# Minibinder substitutions against an Immunity protein 63 domain-containing protein

The target is an Immunity protein 63 domain-containing protein.

Target sequence: MSKIVEAVNVMISNQDKIDSTYQGIYEPEVFFRYDKKHNWSILRNDAGDFYLHYYPAKYKVEDLASWPEEAWHEFRGMVSYNSKDLGTKEAKDSLRELYTVVKEKVFGMDDVLADIIKSDATW

Starting binder sequence: GLQKLKEAFEELIAAAQNIINAAEDFRDSMDDIFARGGTPKDVREAVSVYRTESRLAIREFWIALGYFNEVLEEFLRQ

Predicted structure:
Amino acid sequence: MSKIVEAVNVMISNQDKIDSTYQGIYEPEVFFRYDKKHNWSILRNDAGDFYLHYYPAKYKVEDLASWPEEAWHEFRGMVSYNSKDLGTKEAKDSLRELYTVVKEKVFGMDDVLADIIKSDATW
Amino acid sequence: GLQKLKEAFEELIAAAQNIINAAEDFRDSMDDIFARGGTPKDVREAVSVYRTESRLAIREFWIALGYFNEVLEEFLRQ
Repeated sequence: MSKIVEAVNVMISNQDKIDSTYQGIYEPEVFFRYDKKHNWSILRNDAGDFYLHYYPAKYKVEDLASWPEEAWHEFRGMVSYNSKDLGTKEAKDSLRELYTVVKEKVFGMDDVLADIIKSDATW
Repeated sequence: GLQKLKEAFEELIAAAQNIINAAEDFRDSMDDIFARGGTPKDVREAVSVYRTESRLAIREFWIALGYFNEVLEEFLRQ
């Protein structure tokens, strides 16, 4: 198992440490911060390929998520991973799960689901 | 120095080639779909792959261009 897949699984297991999420300008891409420290984006296409990018700590994911394409000429240090190059079902499944987790957080689904559950259980 | 400038330029060229590669891959996918009588779903997937790959390639091109210009300015100040 590659170190990036291990790191993705740790992030999935510690979802409460995903502390900032932003919808990118490009709808399939979402940006997030892990543990107030590690800046990421993750995206997919309709063919089921997943892409994960890492960004240096000096950037803010809120800013990156709003950048038009030409603004990236100022950027240094992106590291990229993708499910096709990693080449295992495990890697693809881990990236798919992380994508789902982050996308649900962008829509605030934790609050929505908790509210629905609370309304049934409280009374 | 000159070696760093050369490497930065080579990365810029590779990034530009990736933009072209995304378009060529899309053309090849559409040619295949046309030849075998593919479905609207096949076309949607091919378009989605192209949009993703081209957008990422364009982002990487902008990053490489900015880096090359930075390295070039450093070299020319010598």

Every structure here is a computed model, and every binding outcome is a prediction rather than a measurement.

Checked in silico, the binder substitution R59→L looks like a downgrade. The arginine, on the binder's second helix, forms a salt bridge with target E29, hydrogen bonds to target Y55 and rests against target W72 and M78. Leucine touches target E69 and W72 but cannot make the polar links, which probably explains the loss. The starting design remains the baseline.

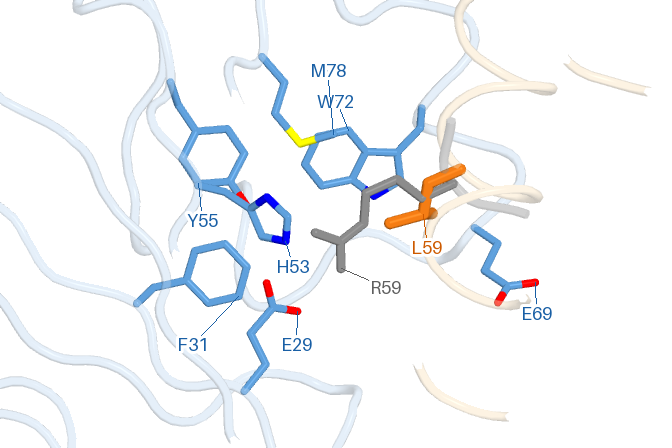
R59→L near target E29, Y55, W72 and M78, with the old side chain gray, the new one orange and target residues blue. Dashes in these pictures mark polar contacts in a single prediction; the text counts only contacts that most of the models share.

The predicted outcome of I58→T is an essentially unchanged complex. Isoleucine and threonine both only graze target E69, so there seems little to gain or lose. The baseline keeps isoleucine.

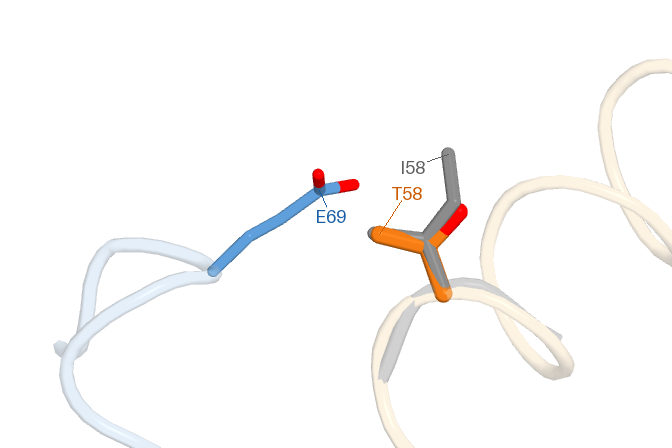
I58→T beside target E69.

When I58→R is modeled, the complex is stabilized. Where isoleucine hardly reaches target E69, arginine lies against it and forms a salt bridge. Its length and positive charge appear to suit this acidic neighbor, and the mutant becomes the baseline.

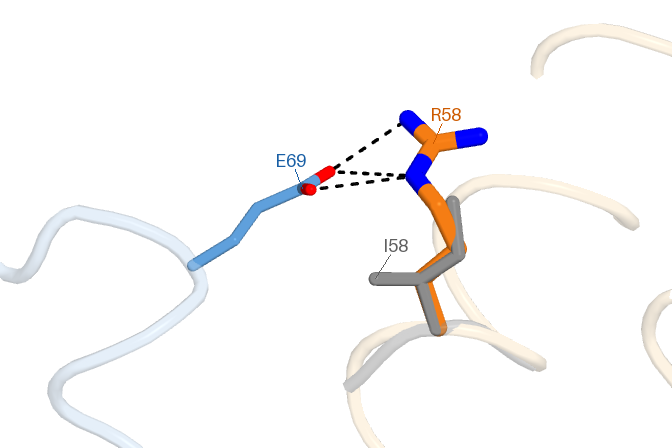
I58→R beside target E69.

A change is made to the binder, V49→S, and predicted binding declines. Either side chain only brushes target N45, A47 and D49, so the contacts do not explain the result. Valine stays.

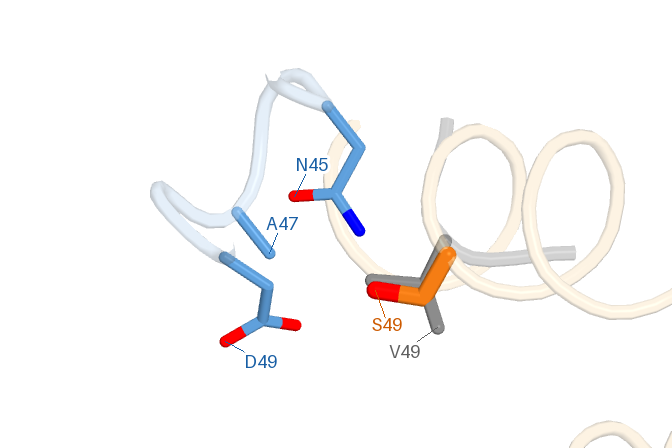
V49→S near target N45, A47 and D49.

Under E45→N with R58→K, binding is predicted to be worse. Binder position 45 goes from resting on target A47 to skimming D46 and A47, while lysine at 58 still touches target E69 but loses the salt bridge. That bridge is a plausible cause, though the effects cannot be separated. Neither substitution is kept.

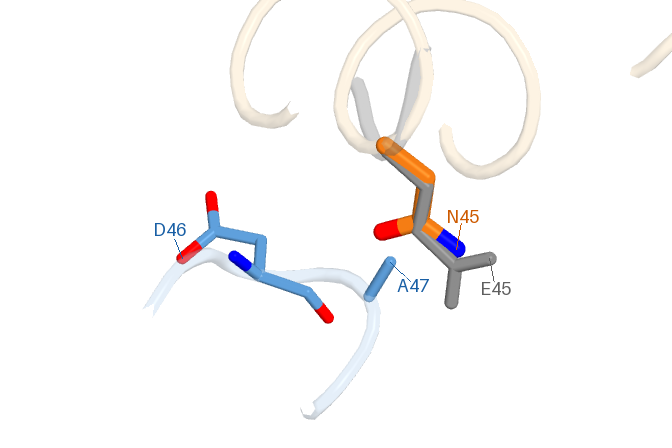
E45→N near target D46 and A47.

An in silico check of T52→V suggests an upgrade. Threonine hydrogen bonds with target Y26 and leans on Y51, whereas valine gives up that bonding and sits against target N45 and Y51. The side chains are similar in size, so this spot among aromatic rings may simply prefer a methyl to a hydroxyl. V52 joins the baseline.

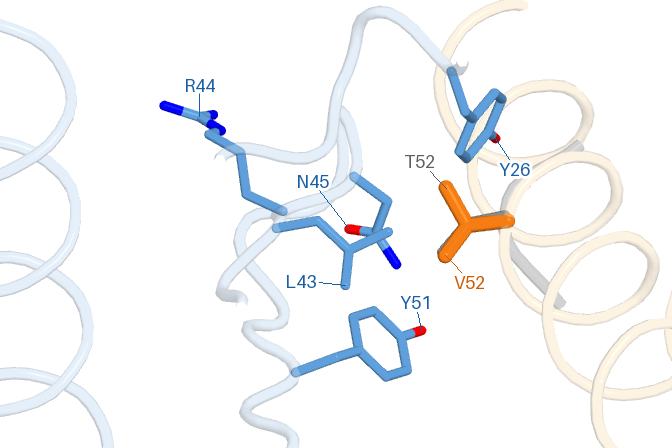
T52→V among target Y26, L43, N45 and Y51.

As computed, S48→N leaves the complex about as stable as before. Asparagine does what serine does, touching target D46 and hydrogen bonding to its backbone. Binder E53 loses its hold on target Y51 and binder R55 its salt bridge to target E69, with no evident net cost. Serine is retained.

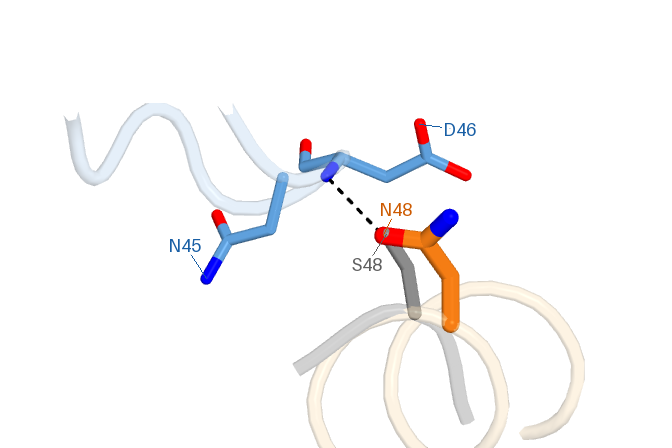
S48→N beside target N45 and D46.

When V49→D is modeled, the complex is strongly destabilized. Unlike valine, the binder's new aspartate hydrogen bonds to target N45, but it also lands close to the target's own D49. Repulsion between these negative charges is a likely contributor. Binder E53 also parts from target Y51, and binder L56 from target L43. The mutant is dropped.

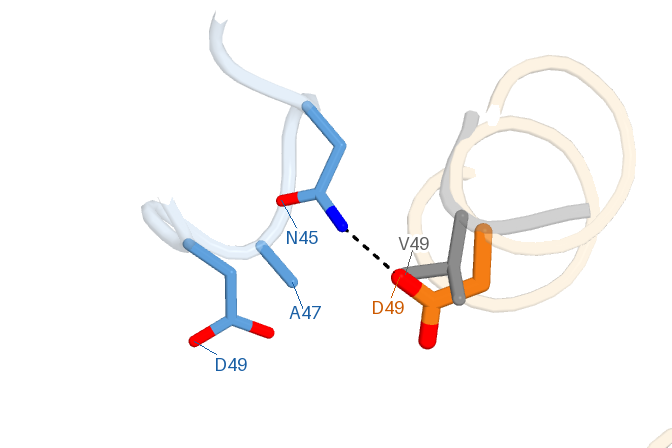
Binder V49→D near target N45, A47 and D49.

The binder next takes R55→F and E70→R together, and the predicted outcome is an improvement. Position 55 trades its salt bridge with target E69 for contact with L43 while staying against Y26, a reasonable setting for an aromatic ring. Binder position 70 exchanges a salt bridge with target R76 for a hydrogen bond to the backbone of target H73.

Elsewhere, E11 on the binder's first helix now pairs with target R76, binder G66 loses its backbone hydrogen bond to that residue, and binder R59 and E60 leave target M78. Neither substitution can be credited alone, and both enter the baseline.

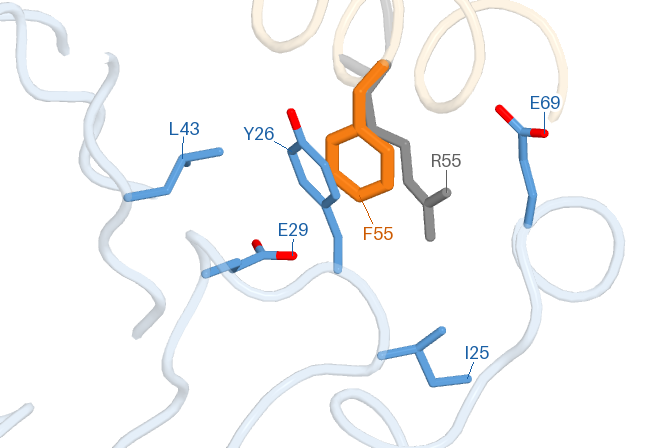
R55→F near target Y26, E29, L43 and E69.

Under W62→T with Y67→E, modeled binding is worse. The binder's tryptophan spreads across target E69, E70 and W72, while the much smaller threonine touches W72 and H73. Glutamate at 67 replaces tyrosine's packing against target R76 with a salt bridge, but binder E11 loses its own bridge there, and binder R70 ends up near the like-charged R76. Lost aromatic surface and rearranged charges could both matter. The baseline stands.

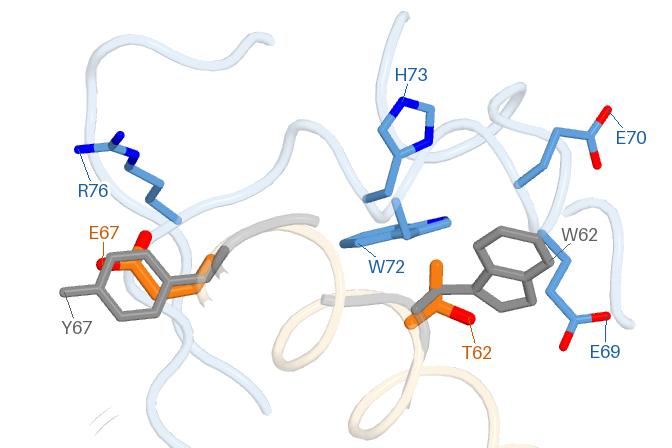
W62→T and Y67→E with target E69, E70, W72, H73 and R76.

Checked in silico, V49→D with W62→Y looks like a large downgrade. Tyrosine keeps tryptophan's contacts with target E69, E70 and W72. The aspartate again bonds to target N45 and approaches target D49, with the same losses at binder E53 and L56. Since V49→D alone is so damaging in the earlier baseline, it is the likelier cause. Both are discarded.

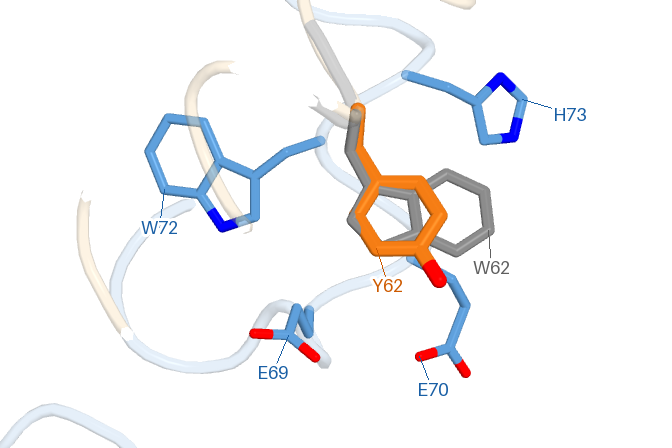
W62→Y against target E69, E70, W72 and H73.

The predicted outcome of V49→W is a much less stable complex. Tryptophan presses on target A47, D49 and K84, making more contact than valine, yet binder V52 loses target Y26 and binder L56 loses target H53. The bulky ring may be disturbing how the helix sits, and it is not kept.

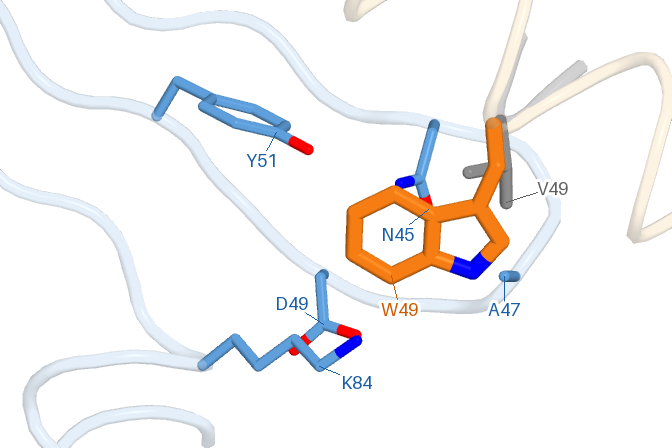
V49→W near target A47, D49 and K84.

When R51→L is modeled, the complex is essentially unaffected. Both residues make only glancing contact with target Y26, which suggests the charge here contributes little. The baseline keeps arginine.

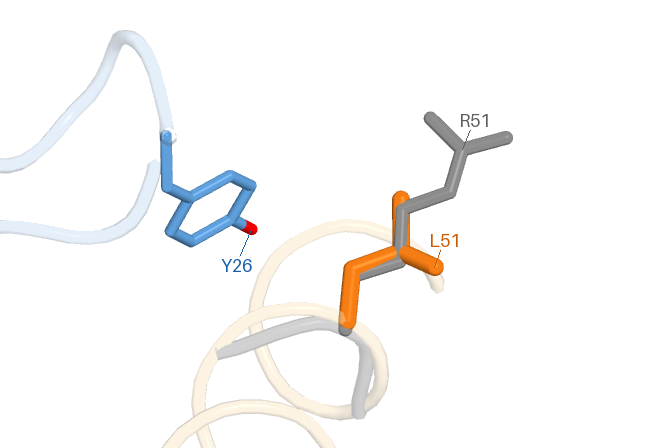
R51→L beside target Y26.

The binder is changed by R59→E, and predicted binding declines steeply. The baseline arginine pairs with target E29 and rests on W72. The mutant cannot be placed reliably on the target, so its contacts are unknown, but an acid facing E29 would be expected to turn attraction into repulsion. R59 stays.

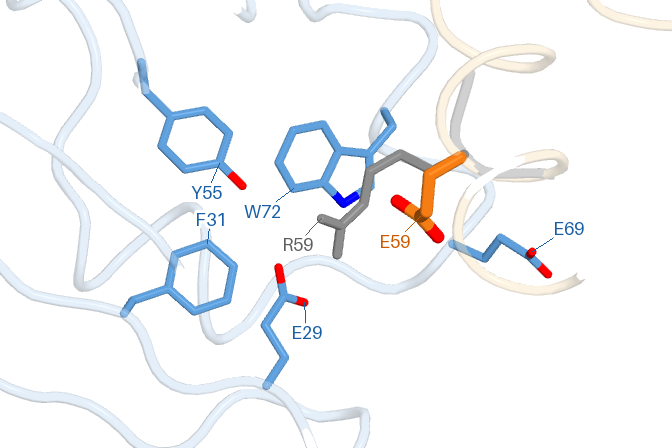
R59→E laid onto the baseline's pose, near target E29, Y55 and W72.

Under R58→L with R59→K, computed binding is worse. Leucine touches target E69 but cannot form a salt bridge with it. Lysine preserves the bridge to target E29 and the contact with W72, adding a hydrogen bond to Y55 and contact with M78. This points toward position 58 as the cause, although neither substitution is tested alone. Neither carries forward.

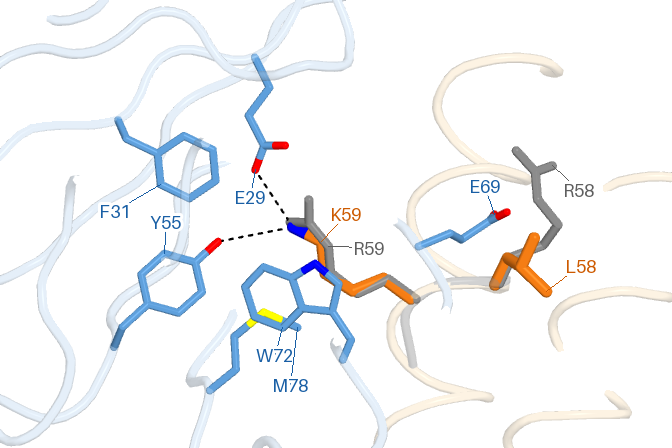
R58→L and R59→K with target E29, Y55, E69, W72 and M78.

In silico, R51→Q with F55→H looks like a wash. Position 51 gains a backbone hydrogen bond to target Y26, and histidine stays against Y26 but lacks phenylalanine's contact with target L43. Binder V52 slips off target Y26, while binder R59 and E60 regain target M78. The gains and losses may offset each other, and the baseline is unchanged.

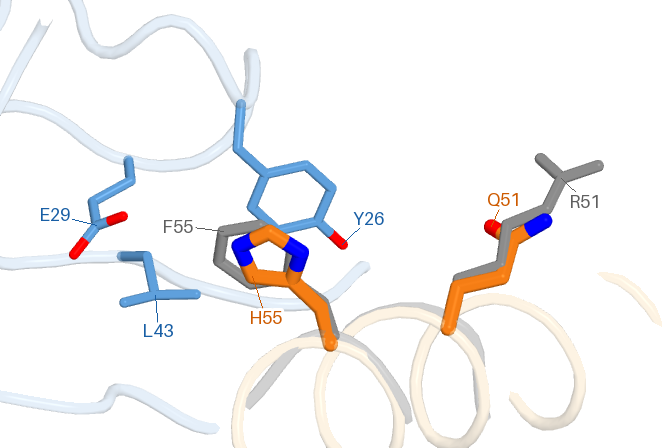
R51→Q and F55→H near target Y26, E29 and L43.

The modeled outcome of V49→N with R51→W is a less stable complex. Asparagine adds a hydrogen bond to target N45, while tryptophan, like arginine, scarcely meets target Y26. These contacts offer no clear explanation, though the other mutants at 49 cast suspicion on the loss of valine. The pair is set aside.

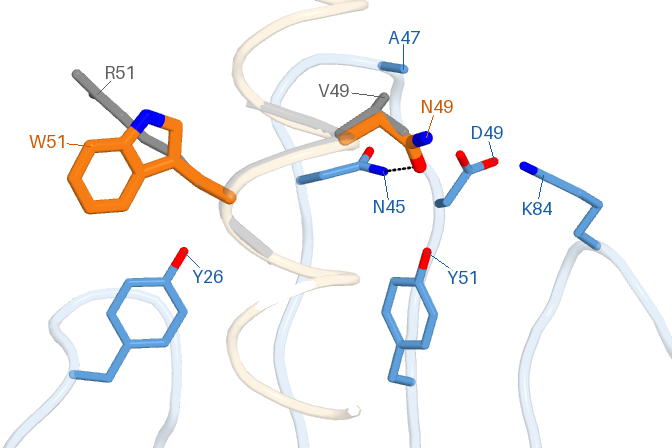
V49→N and R51→W near target Y26, N45, A47 and D49.

When E45→I is modeled, the complex is about as stable as before. Glutamate rests against target A47, and isoleucine touches both D46 and A47, so the negative charge seems dispensable. The baseline keeps E45.

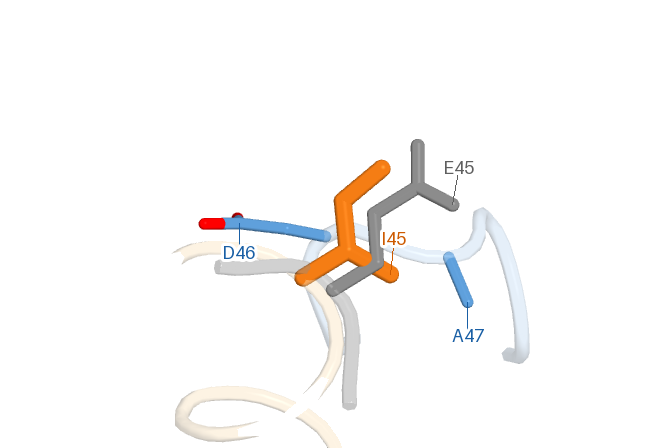
E45→I beside target D46 and A47.

The best design in the series carries T52→V, R55→F, I58→R and E70→R. It is predicted to bind far better than the start, with a confidently modeled interface.

Final binder sequence: GLQKLKEAFEELIAAAQNIINAAEDFRDSMDDIFARGGTPKDVREAVSVYRVESFLARREFWIALGYFNRVLEEFLRQ

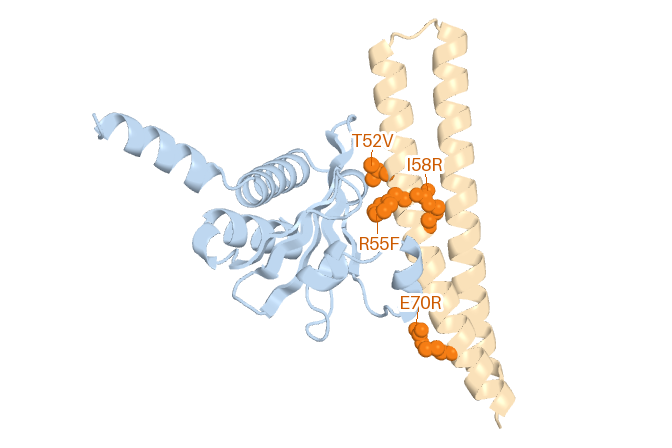
The final complex, with the target pale blue, the binder pale orange and side chains that differ from the start as orange spheres.

Against this target, the predictions favor a binder helix that combines nonpolar packing with well-placed positive charge. Arginines at binder positions 58 and 59 pair with target E69 and E29. Binder V52, F55 and L56 cover the patch formed by target Y26, L43 and Y51, while binder W62 and I63 lie against target W72 and binder Y67 against target R76. Polar links complete the interface, running from binder S48, E53, R70 and E11 to target D46, Y51, H73 and R76, respectively. Single substitutions support V49, V52, R58 and R59, whereas the case for F55, W62, Y67 and R70 rests on paired changes.

The predictions also favor a small nonpolar residue at binder position 49, despite its light contact: polar replacements fare worse, and acidic or bulky ones far worse. They argue against removing the positive charge at 59, and especially against reversing it, and mutants that give up the salt bridge at 58 or the aromatic pair at 62 and 67 also fall behind. Binder positions 45, 48 and 51 look more forgiving, each accepting a substitution with little predicted effect.